Designing a minibinder against a cyanobacterial thioredoxin-like protein

A phenylalanine stands out from a helix on our target, a thioredoxin-like fold domain-containing protein from the Cyanobacteriota/Melainabacteria group. Along the same helix lie small alanines, a leucine and a pair of acidic residues. Our 93-residue minibinder meets this surface with its second and third helices.

Here is the target: MKVKVFGKPGCEFCKTTMKKFETFLSRWEIKPEEVGLTFFDMETADGLAEGAFYSVTKIPSTVIEQDSDVLAHWHGKVPLSSEFQKFFEALKPASKGEVN

And here is the starting binder: SMGDPRNAKKKVEKLPADSPEVSKEVKVAIKILKKILTKIMKGHPPTKAKIQVLKNTKKDLKRELKKGSTSALDRVLINIAIDIINTIIKAYQ

Co-folded model of the target and the binder:
């Protein structure tokens, strides 16, 4: 599973979005290797090209992707935890019978 | 031939997109092309949305081509990129 956050270094809502996912994954004890959380800096050629590929025109934007399928796209807003948590239910250690 | 996406992939990979002399606008266009062609080579034809991304990229490149400040290197790369974009659009419309 990949979480792609599109933004810029001076964008506070973009920083909030990244921190929100970092905090959420930590609280749910989801292993870092199970989720590719990446910030794409749209001031760079790589970040801008990635954003264009997903039709990103506003920041912050967030794409959740599994096996090349886009599961969710928040365009120009900070996602609510209640909106995205469902995509991670199967990754919780308790759901997989793992020790917390 | 240019009608074969595999030849287009090889051609785009040879472009000096990481050279510091290449403008950001041209680098972005080449990176978009590489991403779409990589998906095509993995058996994922471009969606209608991705065809529109290519059309928008071509429009941006044509705009860069008209600027008096555009370098000779950038003009060469732009024309190659437009030819590749046209090949993909013709193949998948």
């Amino acid at each position: 599973m990949k979480v792609k956050v599109f933004g810029k270094p001076g964008c506070e809502f973009c920083k909030t979005t990244m921190k929100k996912f970092e905090t959420f994954l930590s609280r749910w004890e989801i292993k870092p290797e199970e989720v590719g959380l990446t910030f794409f800096d749209m001031e760079t050629a790589d970040g801008l090209a990635e954003g264009a590929f997903y039709s990103v025109t506003k920041i912050p934007s967030t794409v959740i992707e599994q096996d090349s399928d886009v599961l969710a796209h928040w365009h120009g807003k900070v996602p609510l935890s209640s909106e995205f948590q469902k995509f991670f239910e199967a990754l919780k250690p308790a759901s997989k019978g793992e020790v917390n | 031939s240019m009608g074969d996406p595999r030849n287009a992939k090889k051609k785009v990979e040879k472009l000096p997109a990481d050279s510091p002399e290449v403008s950001k606008e041209v680098k972005v266009a080449i990176k978009i092309l590489k991403k779409i062609l990589t998906k095509i080579m993995k058996g994922h034809p471009p969606t209608k949305a991705k065809i529109q991304v290519l059309k928008n990229t071509k429009k941006d490149l044509k705009r860069e081509l008209k600027k008096g400040s555009t370098s000779a290197l950038d003009r060469v790369l732009i024309n190659i990129a437009i030819d590749i974009i046209n090949t993909i659009i013709k193949a998948y419309q």

Every structure and outcome we discuss comes from computation, and none from a laboratory measurement. Each step makes a mutation in the working design, meaning the best variant up to that point.

1. We begin in the binder's third helix with K50G, which gives a far poorer predicted binder. Lys50 lies against the target's Phe53 and hydrogen-bonds to its backbone; with glycine, the binder cannot be placed reliably. Losing the side chain probably removes an anchor, and glycine may also loosen the helix. We keep the lysine.

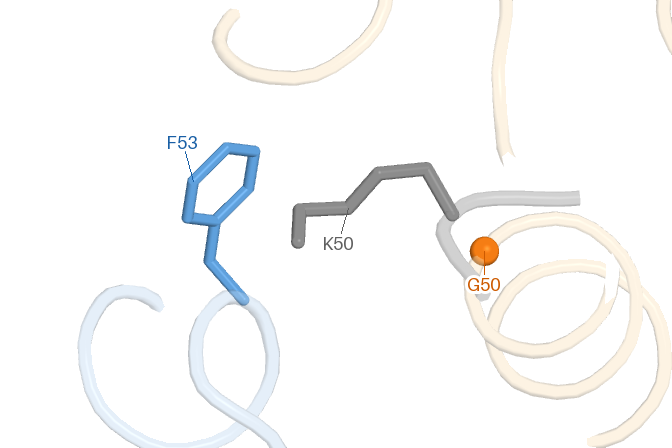
K50G beside target Phe53, with the old side chain in gray, the new residue in orange and the target in blue. The close-ups each come from a single predicted structure, whose polar contacts are dashed; the text goes by what most predictions agree on, which may be fewer bonds.

2. K35E, in the second helix, also makes a much poorer predicted binder. Lys35 rests on the target's Glu50 and Phe53 and forms a salt bridge with Glu50. The mutation would turn that attraction into repulsion, which may be why no convincing complex emerges. Lys35 stays.

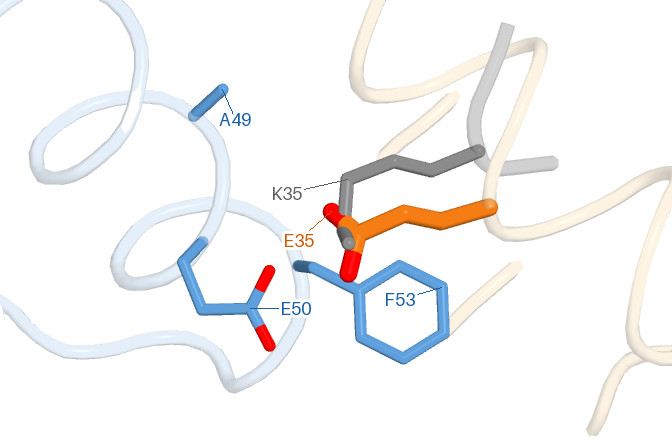
K35E with target Ala49, Glu50 and Phe53.

3. With V28S, earlier in that helix, we get a poorer predicted binder. Valine covers a nonpolar patch made of the target's Ala45, Leu48 and Ala49. Serine lets go of Ala45, though it hydrogen-bonds to the backbone of Ala49 and the binder's Lys24 and Lys27 pick up contacts on the patch. These gains apparently cannot replace a hydrophobic side chain, and we retain valine.

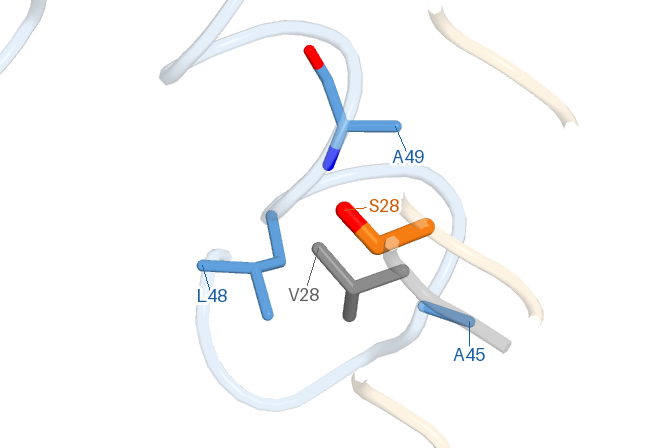
V28S with target Ala45, Leu48 and Ala49.

4. Next comes K24L, also in the second helix, and the result is a better predicted binder. Lysine offers a hydrogen bond to the backbone of the target's Glu43, whereas leucine settles against Ala45 and Leu48. An uncharged side chain plausibly suits the edge of this nonpolar patch better than a charged one. This variant becomes the working design.

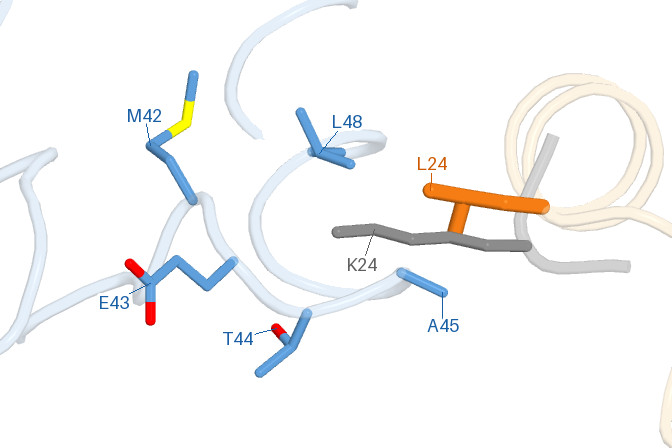
K24L with target Met42, Glu43, Thr44, Ala45 and Leu48.

5. V28D yields a far poorer predicted binder. Where valine sits on the target's Ala45, Leu48 and Ala49, aspartate leaves the binding arrangement uncertain. Taken with the serine result, this suggests that polarity is costly here and a buried charge much more so. The working design is unchanged.

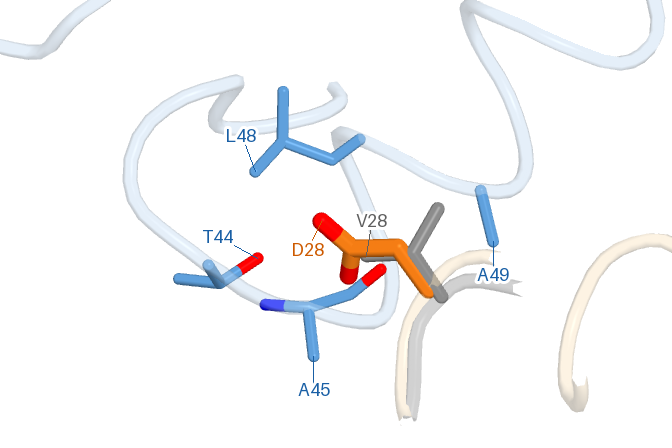
V28D, laid onto the earlier design's pose, with target Thr44, Ala45, Leu48 and Ala49.

6. Over in the third helix, V53D produces a much poorer predicted binder too. The binder's Val53 touches the target's Phe53, which happens to share its number, and with aspartate the model finds no dependable placement. A carboxylate is probably a bad neighbor for that aromatic ring, so we stay with valine.

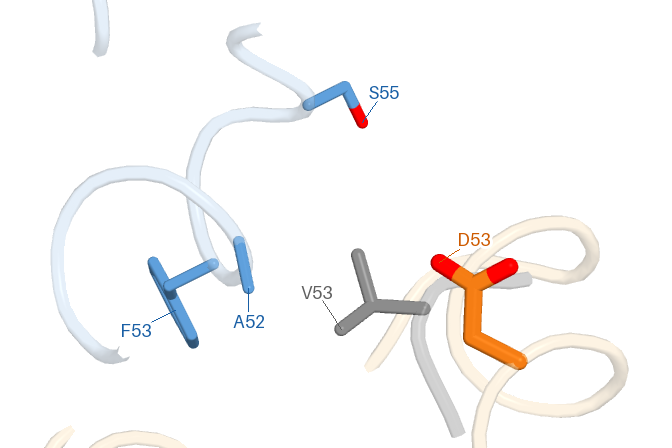
V53D with target Ala52, Phe53 and Ser55.

7. K50R gives an about equally good predicted binder. In the current working design, Lys50 leans on the target's Phe53 without the backbone hydrogen bond we saw at the start; arginine makes both contacts. One long, positive side chain seems able to stand in for the other, and the restored bond brings no clear benefit. We do not carry it forward.

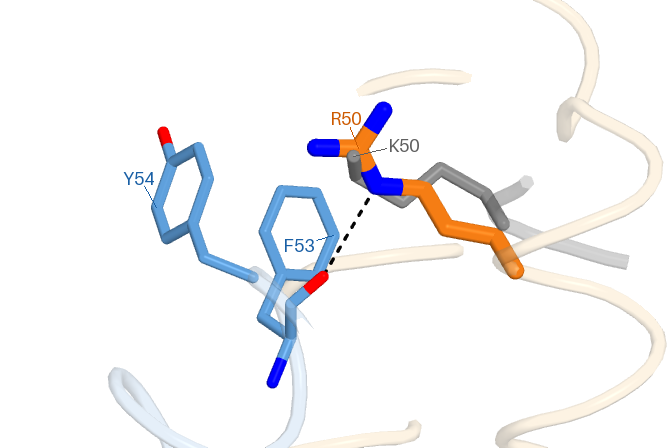
K50R with target Phe53 and Tyr54.

8. Now take I32L, in the second helix: it is a far better predicted binder. Isoleucine contacts the target's Ala49 and Ala52, while leucine reaches Ala52 and Phe53. Moving the side chain's branch one carbon outward may improve the fit beside the ring. The neighbors adjust as well: binder Lys27 meets target Ala45, binder Lys31 leaves target Ala49, and binder Lys35 comes near the like charge of target Lys4. Leu32 joins the working design.

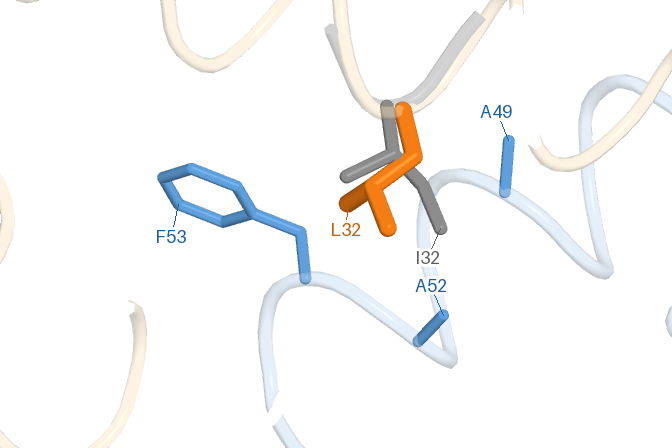
I32L with target Ala49, Ala52 and Phe53.

9. Next door, K31Y makes for a much poorer predicted binder. Lys31 lies along the target's Ala45 and Asp46, with a salt bridge to the aspartate, and tyrosine keeps only the Ala45 contact. Losing touch with Asp46 may be the cost, although this step cannot tell us whether the charge itself matters. We set tyrosine aside.

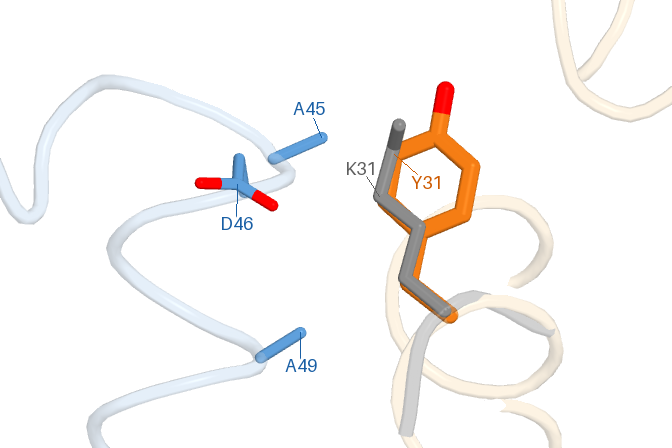
K31Y with target Ala45, Asp46 and Ala49.

10. L32F is likewise a far poorer predicted binder. Phenylalanine touches the same target residues as leucine, Ala52 and Phe53, but the hydrogen bond from binder Lys50 to the Phe53 backbone, present again in the working design, disappears. The ring may be too bulky for this spot and disturb the contacts around it. Leucine remains.

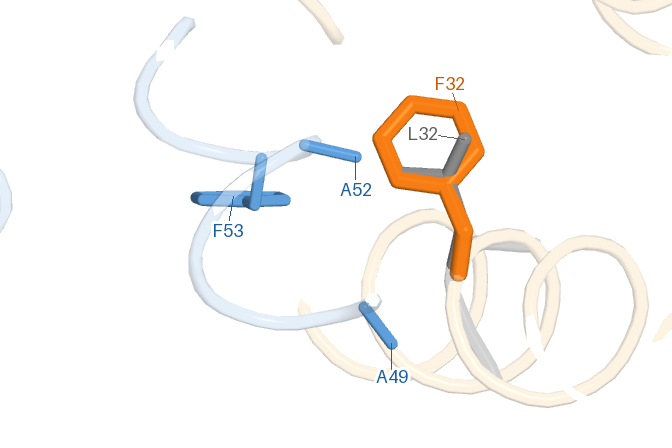
L32F with target Ala49, Ala52 and Phe53.

11. With K31F, the predicted binder is neither better nor poorer. Phenylalanine gives up lysine's salt bridge but stays against both Ala45 and Asp46 of the target. Meanwhile, binder Lys35 pairs with target Asp46, touches Ala49 and moves clear of Lys4. That compensation, not seen with tyrosine, may explain why such similar rings fare so differently. The working design keeps Lys31.

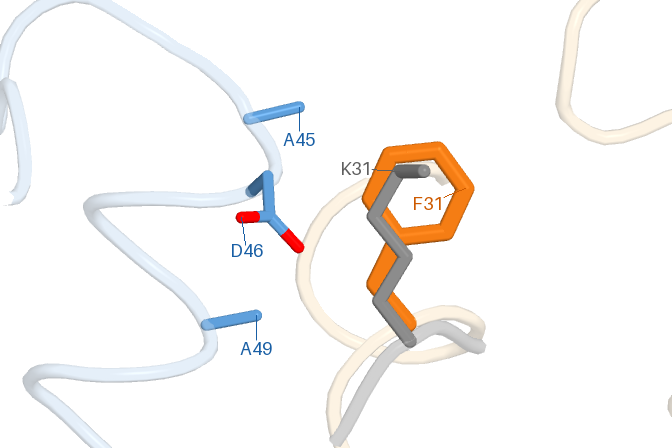
K31F with target Ala45, Asp46 and Ala49.

12. K35Y leaves us with a far poorer predicted binder. Tyrosine still touches the target's Glu50, but lysine's salt bridge and its contact with Phe53 are gone. Binder Lys27 also loses target Ala45, and binder Lys39 loses its hydrogen bond to target Ser68. Together with the glutamate result, this points to a need for a flexible, positive side chain, even with the target's Lys4 nearby. We hold on to Lys35.

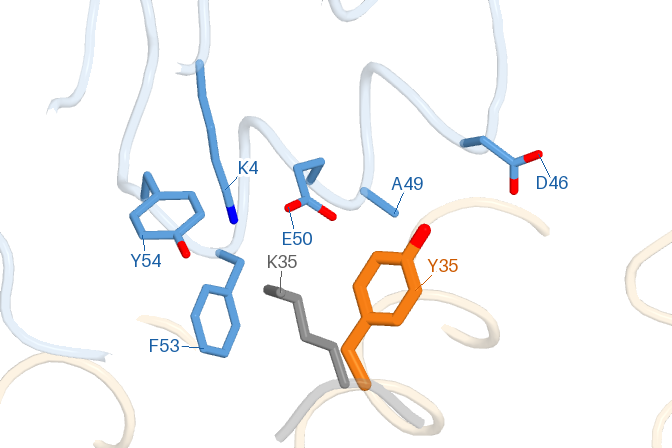
K35Y with target Lys4, Asp46, Ala49, Glu50, Phe53 and Tyr54.

13. Back in the third helix, K50N gives a better predicted binder. Like lysine, asparagine rests on the target's Phe53 and hydrogen-bonds to its backbone, and now binder Val53 gains a contact with target Ala52. Perhaps the shorter side chain lets the helix sit more snugly while still supplying the bond that glycine cannot. We take Asn50 into the working design.

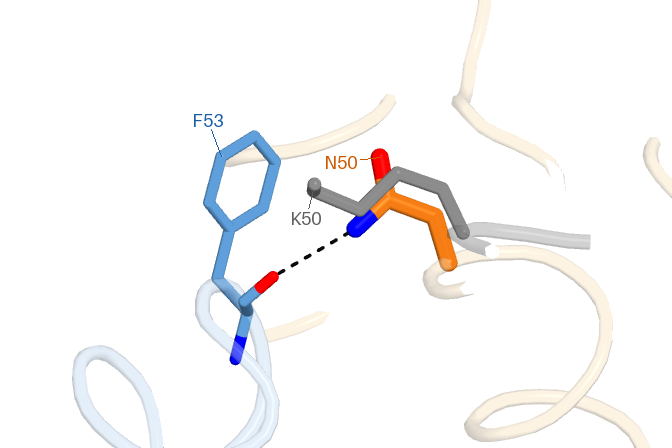
K50N with target Phe53.

14. L24T comes out as a comparable predicted binder. Leucine covers the target's Ala45 and Leu48, while threonine only grazes Leu48. Since that lost packing costs so little, the gain in step 4 may owe more to removing lysine than to adding leucine. We continue with Leu24.

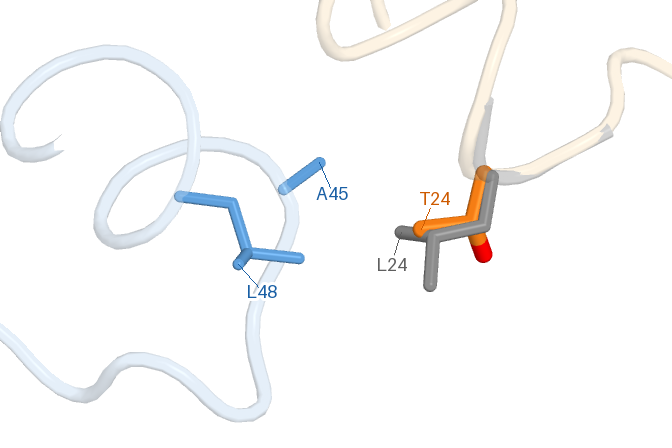
L24T with target Ala45 and Leu48.

15. In the loop between the binder's second and third helices, H44K makes a poorer predicted binder. Histidine sits against the target's Ser68. Lysine keeps that contact and adds a hydrogen bond to the backbone of target Asp67 and a salt bridge with Asp69. These contacts look favorable and do not explain the result. His44 stays.

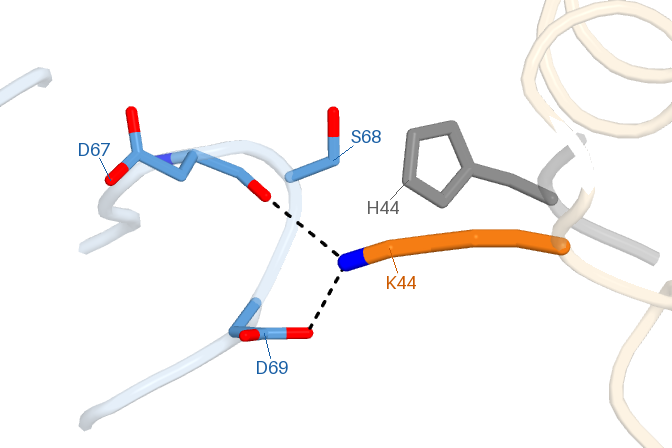
H44K with target Asp67, Ser68 and Asp69.

16. V53Y is about as good a predicted binder as the working design. Tyrosine contacts the target's Ala52, as valine does, and binder Lys35 picks up target Tyr54. There seems to be room here for a large, uncharged side chain, in contrast to aspartate, but we gain nothing clear and keep valine.

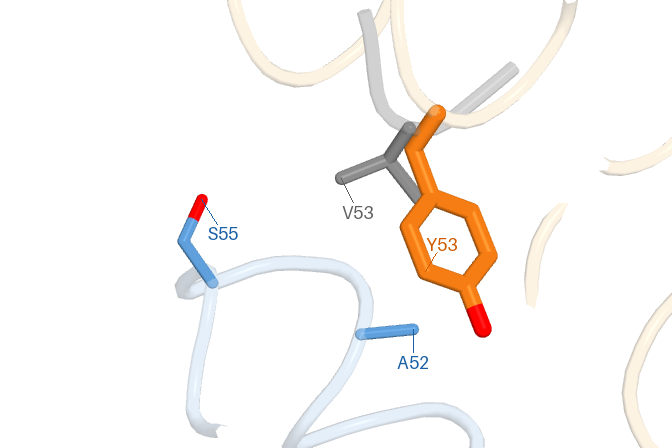
V53Y with target Ala52 and Ser55.

17. L24F also gives a predicted binder of much the same standing. Phenylalanine extends leucine's footprint on the target's Ala45 and Leu48 to Glu43 and Thr44. Binder Lys35 gains target Tyr54, while binder Lys27 loses target Ala45. As with threonine, the amount of packing at this position appears to matter little, and leucine remains.

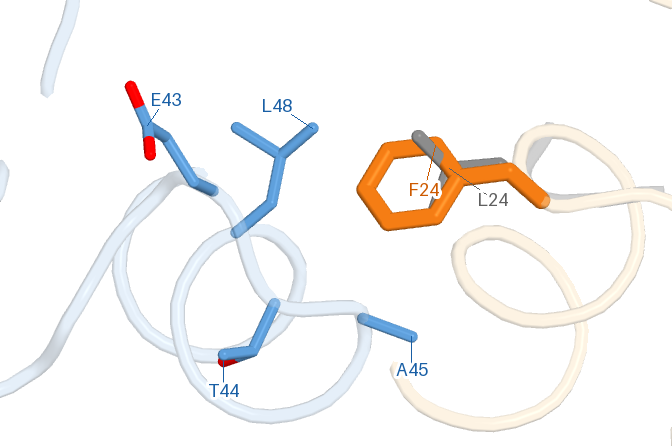
L24F with target Glu43, Thr44, Ala45 and Leu48.

The best design in the series is therefore K24L+I32L+K50N. It is a far better predicted binder than the start, and its interface is modelled with confidence.

Here is its sequence: SMGDPRNAKKKVEKLPADSPEVSLEVKVAIKLLKKILTKIMKGHPPTKANIQVLKNTKKDLKRELKKGSTSALDRVLINIAIDIINTIIKAYQ

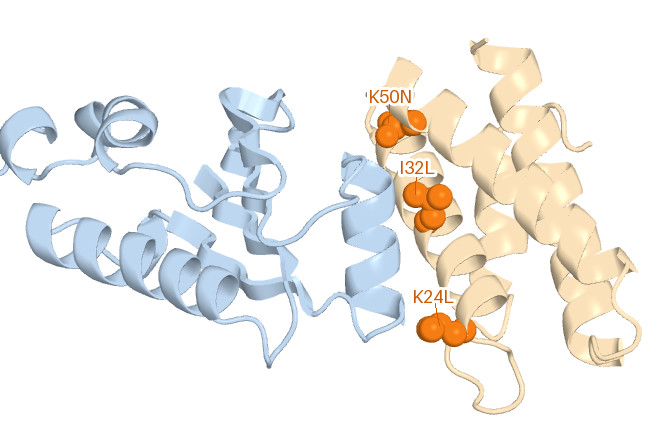
The whole final complex, with the target in pale blue, the binder in pale orange and the side chains of K24L+I32L+K50N as orange spheres.

So what does this target want from a binder? The predictions favor a close fit around its Phe53. Leucine at binder position 32 serves far better than isoleucine or phenylalanine, and position 50 does best with asparagine, a compact side chain that can hydrogen-bond to the Phe53 backbone. The binder's Ile36 and Lys39 also lie against that phenylalanine, though neither is varied here. Along the target helix, the predictions favor a hydrophobic valine at binder position 28, over Ala45, Leu48 and Ala49, and a lysine at binder position 35 to pair with Glu50.

Elsewhere the binder has more freedom. Position 24 accepts uncharged side chains of quite different sizes, position 53 takes valine or tyrosine, and position 31 takes lysine or phenylalanine, both of which stay in touch with the target's Asp46. The predictions argue against acidic residues at binder positions 28, 35 and 53, serine at 28, tyrosine at 31 or 35, an aromatic ring at 32, lysine in place of histidine at 44, and glycine at 50.